# Reshaping an antibody against a bacterial phosphoribohydrolase

The surface this antibody covers is built from helices, a connecting loop and a short stretch of strand, with acidic side chains scattered among nonpolar and basic ones. It belongs to a cytokinin riboside 5'-monophosphate phosphoribohydrolase from Muribaculaceae. Every structure and binding effect described here is computed, and none has been measured.

Target sequence: MMRIAVYCSSRDHLAPQYENAATALGQWIGSHGYTMVYGGVKSGLMHTVAQAAHESGGKLLGVVPARFVERTDPLVDRVINCHDLGDRKTIMMDNADLFVVLPGGLGTIDEWISTLSQLIVNDGDRRSIVVVNIDGIYDHQLAQLEATAHSVFARGKHIDMSIAVDNIEEMNVQLEKVSNDYEK

Starting antibody Fv: VH: EVQLVESGGGVVQPGGSLRLSCVASGFTFRSHNMNWVRQAPGKGLEWVAFVIRYGGIKYYAESVRGRFTISRDDSKNTVFLQMDSLRPEDTAIYYCAKLASSLDRGLSTFIFQHWGQGTLVTVSS VL: QSALTQPASVSGSPGQSITISCTGTSSDVGDLEYVSWYRQHPGEAPKAIIFDVSKRPSGISNRFSGSKFGNTASLTISGLQAEDEADYYCAAHDPESGWLFGGGTKVTVL

Modelled complex:
Amino acid sequence: MMRIAVYCSSRDHLAPQYENAATALGQWIGSHGYTMVYGGVKSGLMHTVAQAAHESGGKLLGVVPARFVERTDPLVDRVINCHDLGDRKTIMMDNADLFVVLPGGLGTIDEWISTLSQLIVNDGDRRSIVVVNIDGIYDHQLAQLEATAHSVFARGKHIDMSIAVDNIEEMNVQLEKVSNDYEK
Amino acid sequence: EVQLVESGGGVVQPGGSLRLSCVASGFTFRSHNMNWVRQAPGKGLEWVAFVIRYGGIKYYAESVRGRFTISRDDSKNTVFLQMDSLRPEDTAIYYCAKLASSLDRGLSTFIFQHWGQGTLVTVSS
Amino acid sequence: QSALTQPASVSGSPGQSITISCTGTSSDVGDLEYVSWYRQHPGEAPKAIIFDVSKRPSGISNRFSGSKFGNTASLTISGLQAEDEADYYCAAHDPESGWLFGGGTKVTVL
Repeated sequence: MMRIAVYCSSRDHLAPQYENAATALGQWIGSHGYTMVYGGVKSGLMHTVAQAAHESGGKLLGVVPARFVERTDPLVDRVINCHDLGDRKTIMMDNADLFVVLPGGLGTIDEWISTLSQLIVNDGDRRSIVVVNIDGIYDHQLAQLEATAHSVFARGKHIDMSIAVDNIEEMNVQLEKVSNDYEK
Repeated sequence: EVQLVESGGGVVQPGGSLRLSCVASGFTFRSHNMNWVRQAPGKGLEWVAFVIRYGGIKYYAESVRGRFTISRDDSKNTVFLQMDSLRPEDTAIYYCAKLASSLDRGLSTFIFQHWGQGTLVTVSS
Repeated sequence: QSALTQPASVSGSPGQSITISCTGTSSDVGDLEYVSWYRQHPGEAPKAIIFDVSKRPSGISNRFSGSKFGNTASLTISGLQAEDEADYYCAAHDPESGWLFGGGTKVTVL
């Protein structure tokens, strides 16, 4: 049973293309009967993806810091309480087989890069990060990662771990490929 | 099926200019780094230039720096090589080459995964 | 700046194993963690046969294997066959020089 960590914006009232990507991801997770691991808070894309996964048959694991316990999404099947945002990232990573980055801001980018950094230091870790790059919102971050890989500071390993997709159709193709590799 | 089709080669005098094009199909072009690699007659492979995905930071071999310009147009799935101040030692078959990307699961971004058939550039008086 | 050195030629009889070396000329090029190997038959474009030192792309025979020790990468072709007669190039990435190709090795099947 595969576990999918989702990093995304908690902001409400985002443009439809961002909401559609979150819905599509949730539907993919739920239709496969997988577990979604997420921040566990009822707002923004975080709730949108959770709702779609729940309605499609998935299980929800929320990782909720003590300061946000009262904002816990009522859809979660299980809650792991943690101390702070740093602890939350560690717990989410320890409970996932795949990471998906939906549209978001600094906090989402922090979760993405923190995950990537941890995967790099573990040579045996083969987990992937799927980055859903709707409207090219992550183009500059992806370009920076590429430039670093071609510098004296890195050897390109982190590029191989971040799979950037431009739209929902590409997301679904790559998610299915990663899912098939996991079940081998 | 991935295809890379080079064009724009020909015969030019020293000091002249040529513009090579490489039209790509069968993959998500904007998500892949693109290269030009050349091979002088009877010689080995020599990397020429490289443009990264997503806004196109560019890298050049020392032998062509300041004379050649690589560029890409993601809306046309095309990479270009503008060659100025051509010299006889630039005579070669020029290959367009695609690096693998993370979309190509199980491969690294350091492999020249697919190559075109090349276009011949001859610099002679 | 650094270069990759390969022998100019290697030969073997059908069924034998041969090994082609690729040696970096300085410590900056000696990090061959992402070395790749390409085969080129006459009149054709190169084709990738090994990447990341020892991994094979899909469709490449397990007769091709790669390894690295120190500043030298090696390509081994076991069970040598007539179609293995070609030019073989190693390649590595150097942050300051870009991609570097070795000078190529002509493999002859006797």

Binder residues carry the prefix H: for the heavy chain or L: for the light chain, and residues without a prefix belong to the target. Numbering runs sequentially along each chain and follows no antibody scheme. Each mutant is built on the current lead and compared with it, beginning with the starting design.

1. The first mutant is H:G55L + H:T109S. In CDR-H2, H:Gly55 has no steady contact, while H:Thr109 in CDR-H3 rests against Ile159. The pair is predicted to improve binding and becomes the current lead. The leucine lies against His140 and Ala143, and the serine stays beside Ile159 while hydrogen bonding to Asp160 through both backbone and side chain. Covering bare helix surface and satisfying a carboxylate could each help, and their shares cannot be separated.

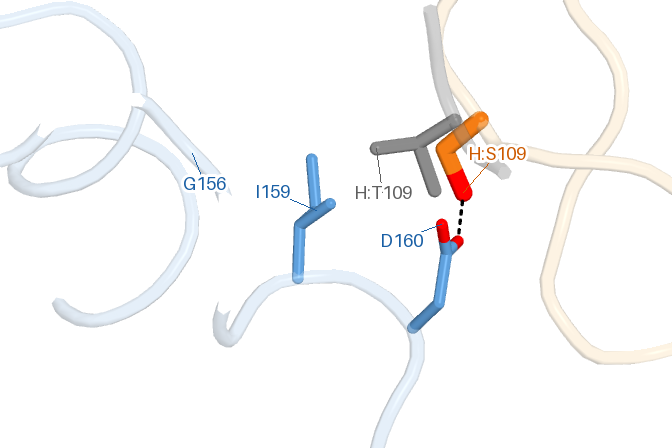
H:T109S beside Gly156, Ile159 and Asp160, with the old side chain in gray, the new one in orange and target residues in blue. The close-ups each come from a single predicted structure, whose polar contacts are dashed; only those that persist from model to model count as bonds in the text.

2. L:Y34M replaces a CDR-L1 tyrosine that leans on Lys157. The change is predicted to be tolerated, with no real gain, so the lead stands. Methionine finds no steady partner and a few heavy-chain contacts fade, which suggests the tyrosine's packing contributes little.

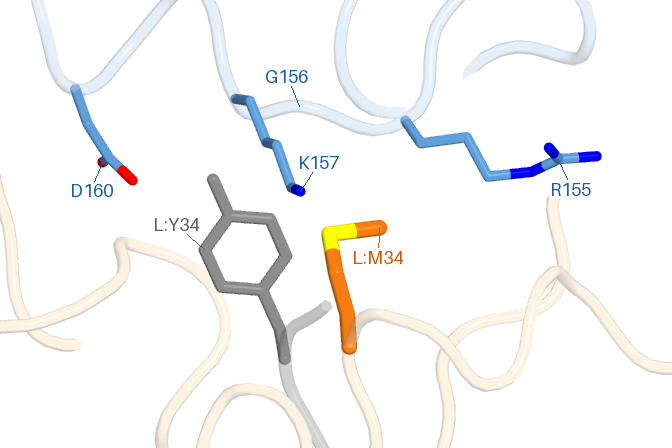
L:Y34M near Arg155, Gly156, Lys157 and Asp160.

3. H:Y54K + H:L103F alters a CDR-H2 tyrosine lying on Asp139 and Leu142, and a CDR-H3 leucine touching Gln174. By the model, this mutant is much less likely to bind, and it is dropped. The lysine forms salt bridges with Asp139 and Asp166 but leaves Leu142, and the phenylalanine spreads over Val165, Glu170 and Gln174. Nearby, H:Ser102 loses its hold on Asp160 and the Ser162 backbone. Uncovering Leu142 or crowding CDR-H3 may cost more than the new charge pairs return.

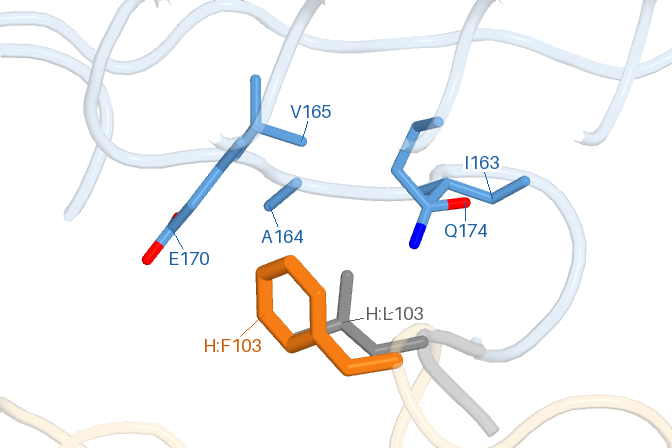
H:L103F with Ile163, Val165, Glu170 and Gln174.

4. L:Y34R puts a positive charge in place of the tyrosine next to Lys157. It ranks level with the current lead and is not kept. The arginine hydrogen bonds to the backbone of Arg155, apparently trading one modest contact for another.

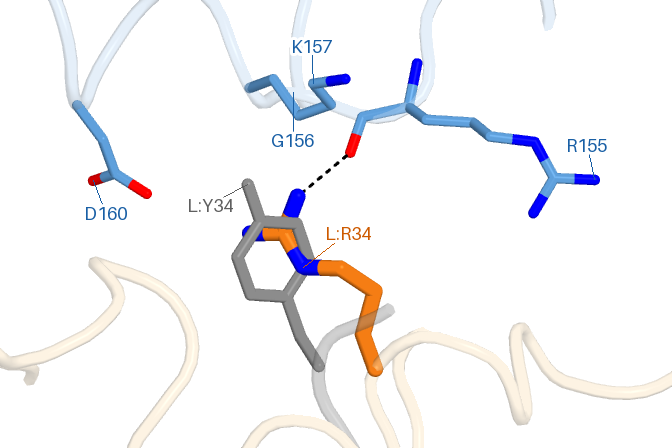
L:Y34R alongside Arg155, Gly156, Lys157 and Asp160.

5. In H:S102R + L:Y34F, the CDR-H3 serine sits against Asp160 and Ile163 and hydrogen bonds to the Ser162 backbone, while the tyrosine touches Lys157. The combination is computed to be strongly unfavorable and is discarded. Phenylalanine keeps the Lys157 contact. Arginine still meets Asp160 and Ile163, but its hydrogen bond goes to the Asp160 backbone, and neighboring H:Leu103 and H:Arg105 let go of Gln174 and Lys177. Given how permissive L:34 has been, the likelier cause is a long side chain unsettling CDR-H3.

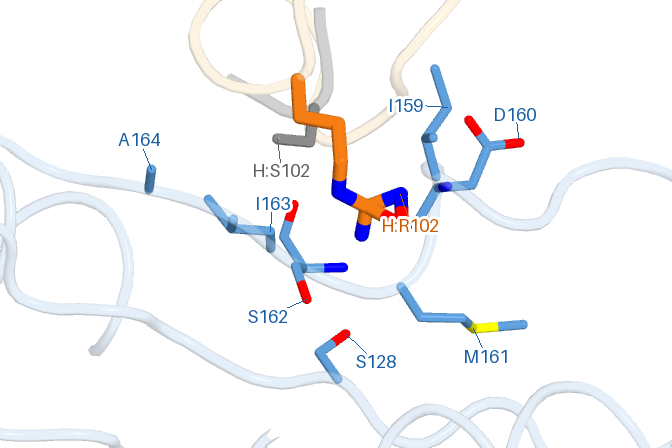
H:S102R among Ser128, Asp160, Ser162 and Ile163.

6. H:S31H changes a CDR-H1 serine that only grazes Asp166. Histidine is predicted to be advantageous, and this mutant takes over as lead. The ring packs against Glu170 and hydrogen bonds to it, so the benefit probably comes from reaching an acid that serine is too short to engage.

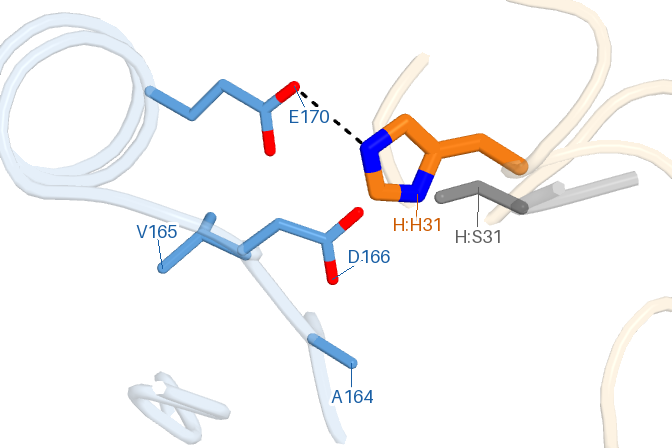
H:S31H facing Val165, Asp166 and Glu170.

7. Next comes H:I52T + L:D31R. H:Ile52 in CDR-H2 covers Ala143 and Glu146, and L:Asp31 in CDR-L1 has no steady partner in the current lead. The mutant ranks higher, and both changes are carried forward. Threonine retains the Glu146 contact. Arginine lies along Arg155 and hydrogen bonds to the backbone of Ala149, Ser151, Ala154 and Arg155. Carbonyl oxygens exposed where a helix turns into a loop suit a guanidinium group, making this an attractive explanation, although the threonine may also contribute.

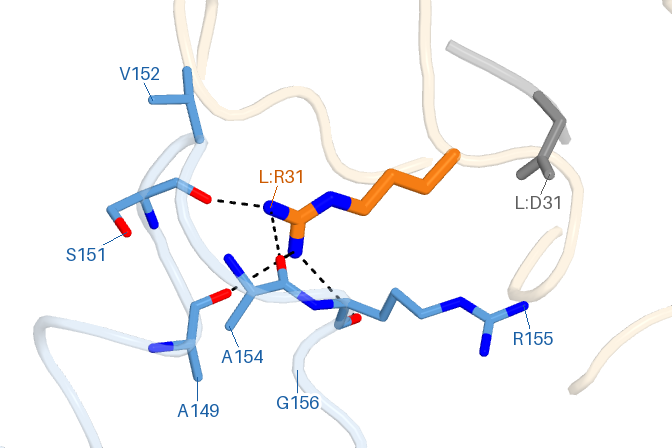
L:D31R with Ala149, Ser151, Ala154 and Arg155, the old binder overlaid on the new pose.

8. H:I57V + H:Y59T shortens two CDR-H2 side chains: an isoleucine brushing Ala143 and Ala147, and a tyrosine resting on His150. Predicted binding is essentially unchanged, and the lead stays. Neither replacement keeps a steady contact, so these positions seem peripheral, perhaps because other binder residues also cover His150.

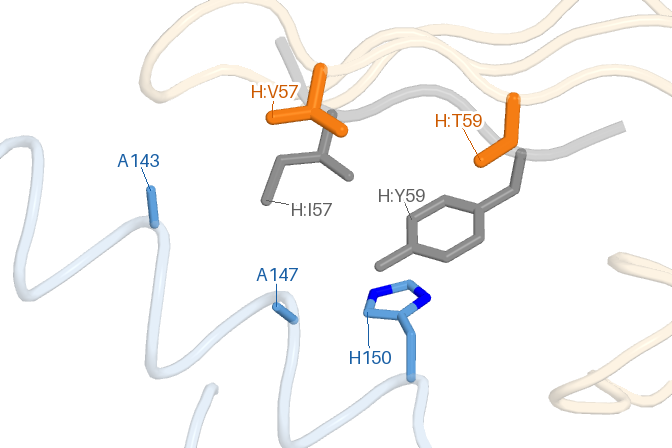
H:I57V + H:Y59T near Ala143, Ala147 and His150.

9. H:H31T + L:R31D replaces the histidine, here hydrogen bonded to Asp166 and Glu170, and the arginine that holds the backbone between Ala149 and Arg155. Together they are predicted to impair binding, and neither is kept. Threonine hardly reaches Asp166. Aspartate forms a salt bridge with Arg155 but cannot donate hydrogen bonds to carbonyls. That charge pair appears not to make up for the losses at the two sites.

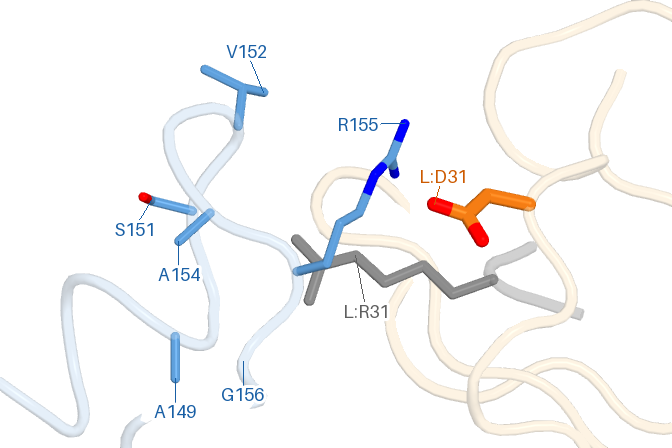
L:R31D beside Ala149, Ser151, Ala154 and Arg155.

10. H:L103T exchanges the leucine on Gln174 for a smaller, polar residue. The model finds it neutral, leaving the current lead in place. Threonine still touches Gln174, and its backbone hydrogen bonds to Lys177, so a large hydrophobic side chain does not seem necessary here.

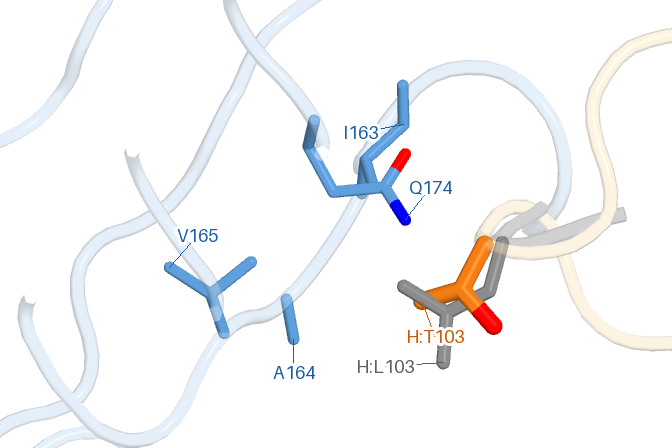
H:L103T next to Ile163, Val165 and Gln174.

11. H:S109K + L:P95S changes the serine that touches Ile159 and bonds to Asp160, along with a CDR-L3 proline lying on Ser151 and Val152. This mutant ranks lower and is set aside. L:Ser95 keeps the proline's partners, while the lysine gains a salt bridge to Glu146 and packs on Ile159 and Asp160 without the hydrogen bonds. L:Arg31 also loses its bonds to Ala149 and Ser151. The missing hydrogen bonds could be responsible, as could a looser CDR-L3 without its proline.

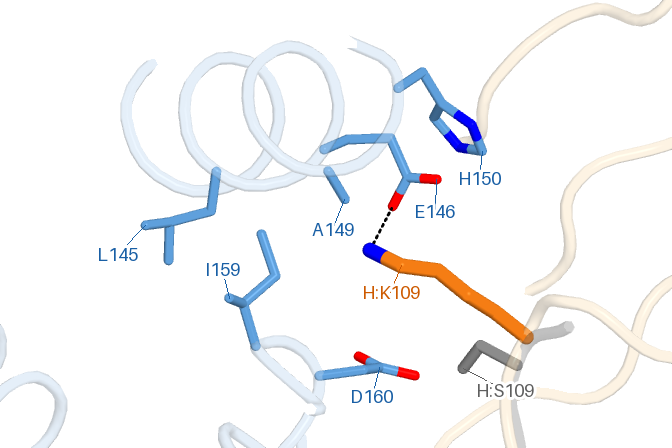
H:S109K with Glu146, His150, Ile159 and Asp160.

12. H:K58Q removes a charge from a CDR-H2 position with no steady target contact. It is computed to make little difference and is not adopted. Glutamine likewise stays clear of the target, as expected for a position outside the interface.

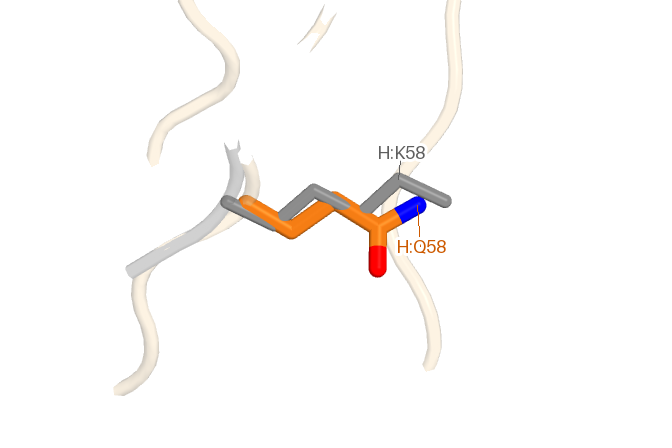
H:K58Q, with no target residue close enough to draw.

13. H:L99N makes a polar substitution at the base of CDR-H3, where the leucine has no lasting contact with the target. The mutant ranks about the same, so the lead is retained. Asparagine makes no contact either, and L:Arg31 slips from Ala149 and the Arg155 side chain without an evident penalty.

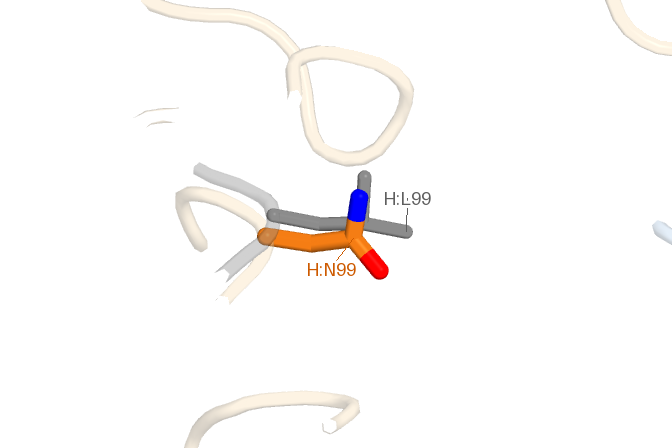
H:L99N, too far from the target for any of its residues to appear.

14. In H:R30Y + H:L103S, the outgoing CDR-H1 arginine forms salt bridges with Asp139 and Asp166, and the leucine touches Gln174. The pair is predicted to be damaging and goes no further. Tyrosine hydrogen bonds to Asp139 and rests on Asp166 but has no charge to offer them, while serine only skims Ile163, Gln174 and Lys177. Since threonine is tolerated at H:103, the lost salt bridges are the stronger suspect, though serine may be too small.

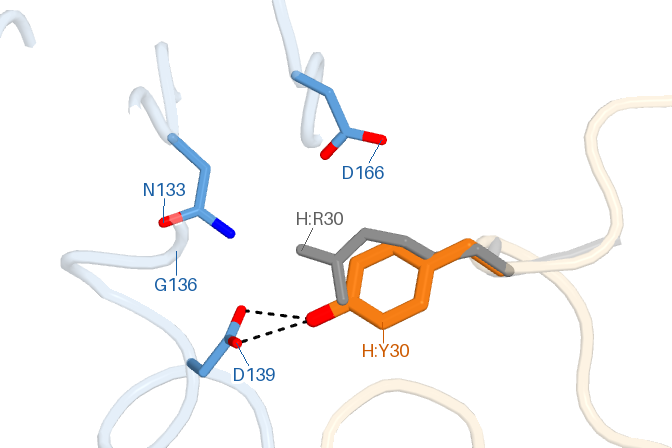
H:R30Y near Asn133, Gly136, Asp139 and Asp166.

15. H:L99N + L:H93Y combines the change at the noncontacting leucine with one at a CDR-L3 histidine that packs against His150 and hydrogen bonds to it. By the model, this mutant is more likely to bind, and it becomes the current lead. Asparagine again touches nothing on the target, while tyrosine packs on His150 and bonds to its backbone. With H:L99N neutral alone, the tyrosine probably supplies the gain, its longer reach placing a hydroxyl at the helix end.

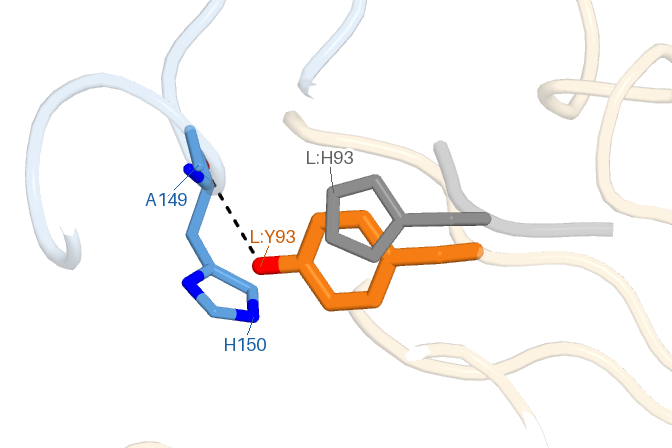
L:H93Y against Ala149 and His150.

16. H:H31R substitutes arginine for the histidine bonded to Glu170. The change is computed to be unfavorable, and histidine stays. Arginine forms salt bridges with Asp166 and Glu170, while H:Ser102 loses Ile163 and H:Arg105 loses Val178. The local contacts do not explain the drop, though a shift of CDR-H3 might.

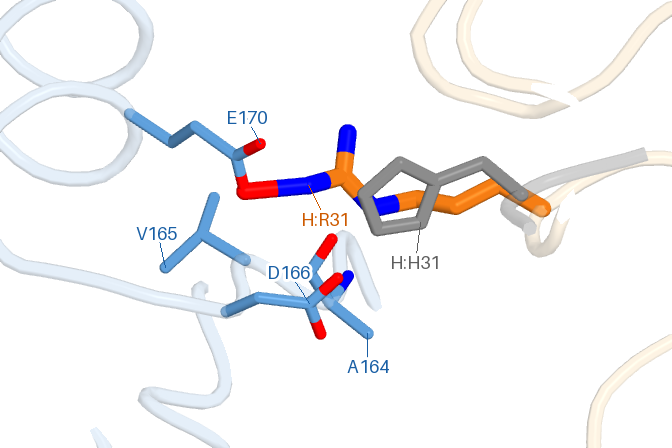
H:H31R opposite Val165, Asp166 and Glu170.

17. L:Y34F removes the hydroxyl from a tyrosine that now packs on Arg155 and Lys157 and hydrogen bonds to the Lys157 backbone. It is predicted to be tolerated without improving on the lead, and is not kept. Phenylalanine lies along Arg155, Gly156 and Lys157, so the hydrogen bond seems dispensable. This also points to H:S102R as the problem in mutant 5, although that mutant has a different background.

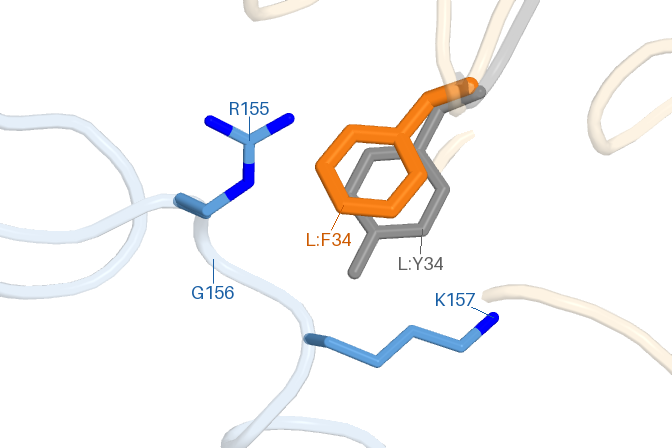
L:Y34F beside Arg155, Gly156 and Lys157.

The best design overall is mutant 15, carrying H:S31H + H:I52T + H:G55L + H:L99N + H:T109S + L:D31R + L:H93Y. It ranks far higher than the starting design in predicted binding, and its interface is modelled with confidence.

Final sequence: VH: EVQLVESGGGVVQPGGSLRLSCVASGFTFRHHNMNWVRQAPGKGLEWVAFVTRYLGIKYYAESVRGRFTISRDDSKNTVFLQMDSLRPEDTAIYYCAKNASSLDRGLSSFIFQHWGQGTLVTVSS VL: QSALTQPASVSGSPGQSITISCTGTSSDVGRLEYVSWYRQHPGEAPKAIIFDVSKRPSGISNRFSGSKFGNTASLTISGLQAEDEADYYCAAYDPESGWLFGGGTKVTVL

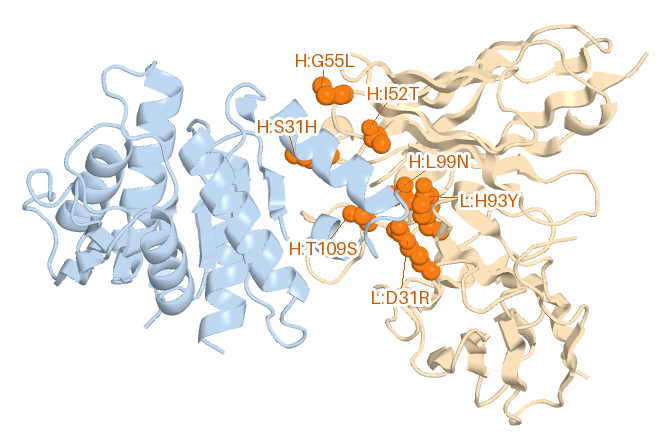
The whole final complex, with the target in pale blue, the binder in pale orange and side chains that differ from the start as orange spheres.

So what does this target want? Along the helix from Asp139 to His150, the predictions favor nonpolar cover, with H:Tyr54 on Leu142, H:Leu55 on His140 and Ala143, and the rings of H:Phe50 and L:Tyr93 on His150. At the helix end and following loop, they favor donors that reach the backbone, namely L:Tyr93 and L:Arg31. Among the acids, they favor H:Arg30 at Asp139 and Asp166, H:His31 at Glu170, and a small hydroxyl-bearing H:Ser109 at Asp160. H:Arg53 and H:Arg105 pair with Glu146 and Asp181 in the final model, though neither is tested by mutation.

The predictions leave latitude at L:34, H:57, H:58, H:59 and H:99, and allow threonine at H:103. They argue against arginine at H:31 and, less directly, against long basic side chains at H:54, H:102 and H:109, each tried only alongside another change. On this surface an added salt bridge is no assurance of better predicted binding, and the model favors side chains that fit without disturbing their neighbors.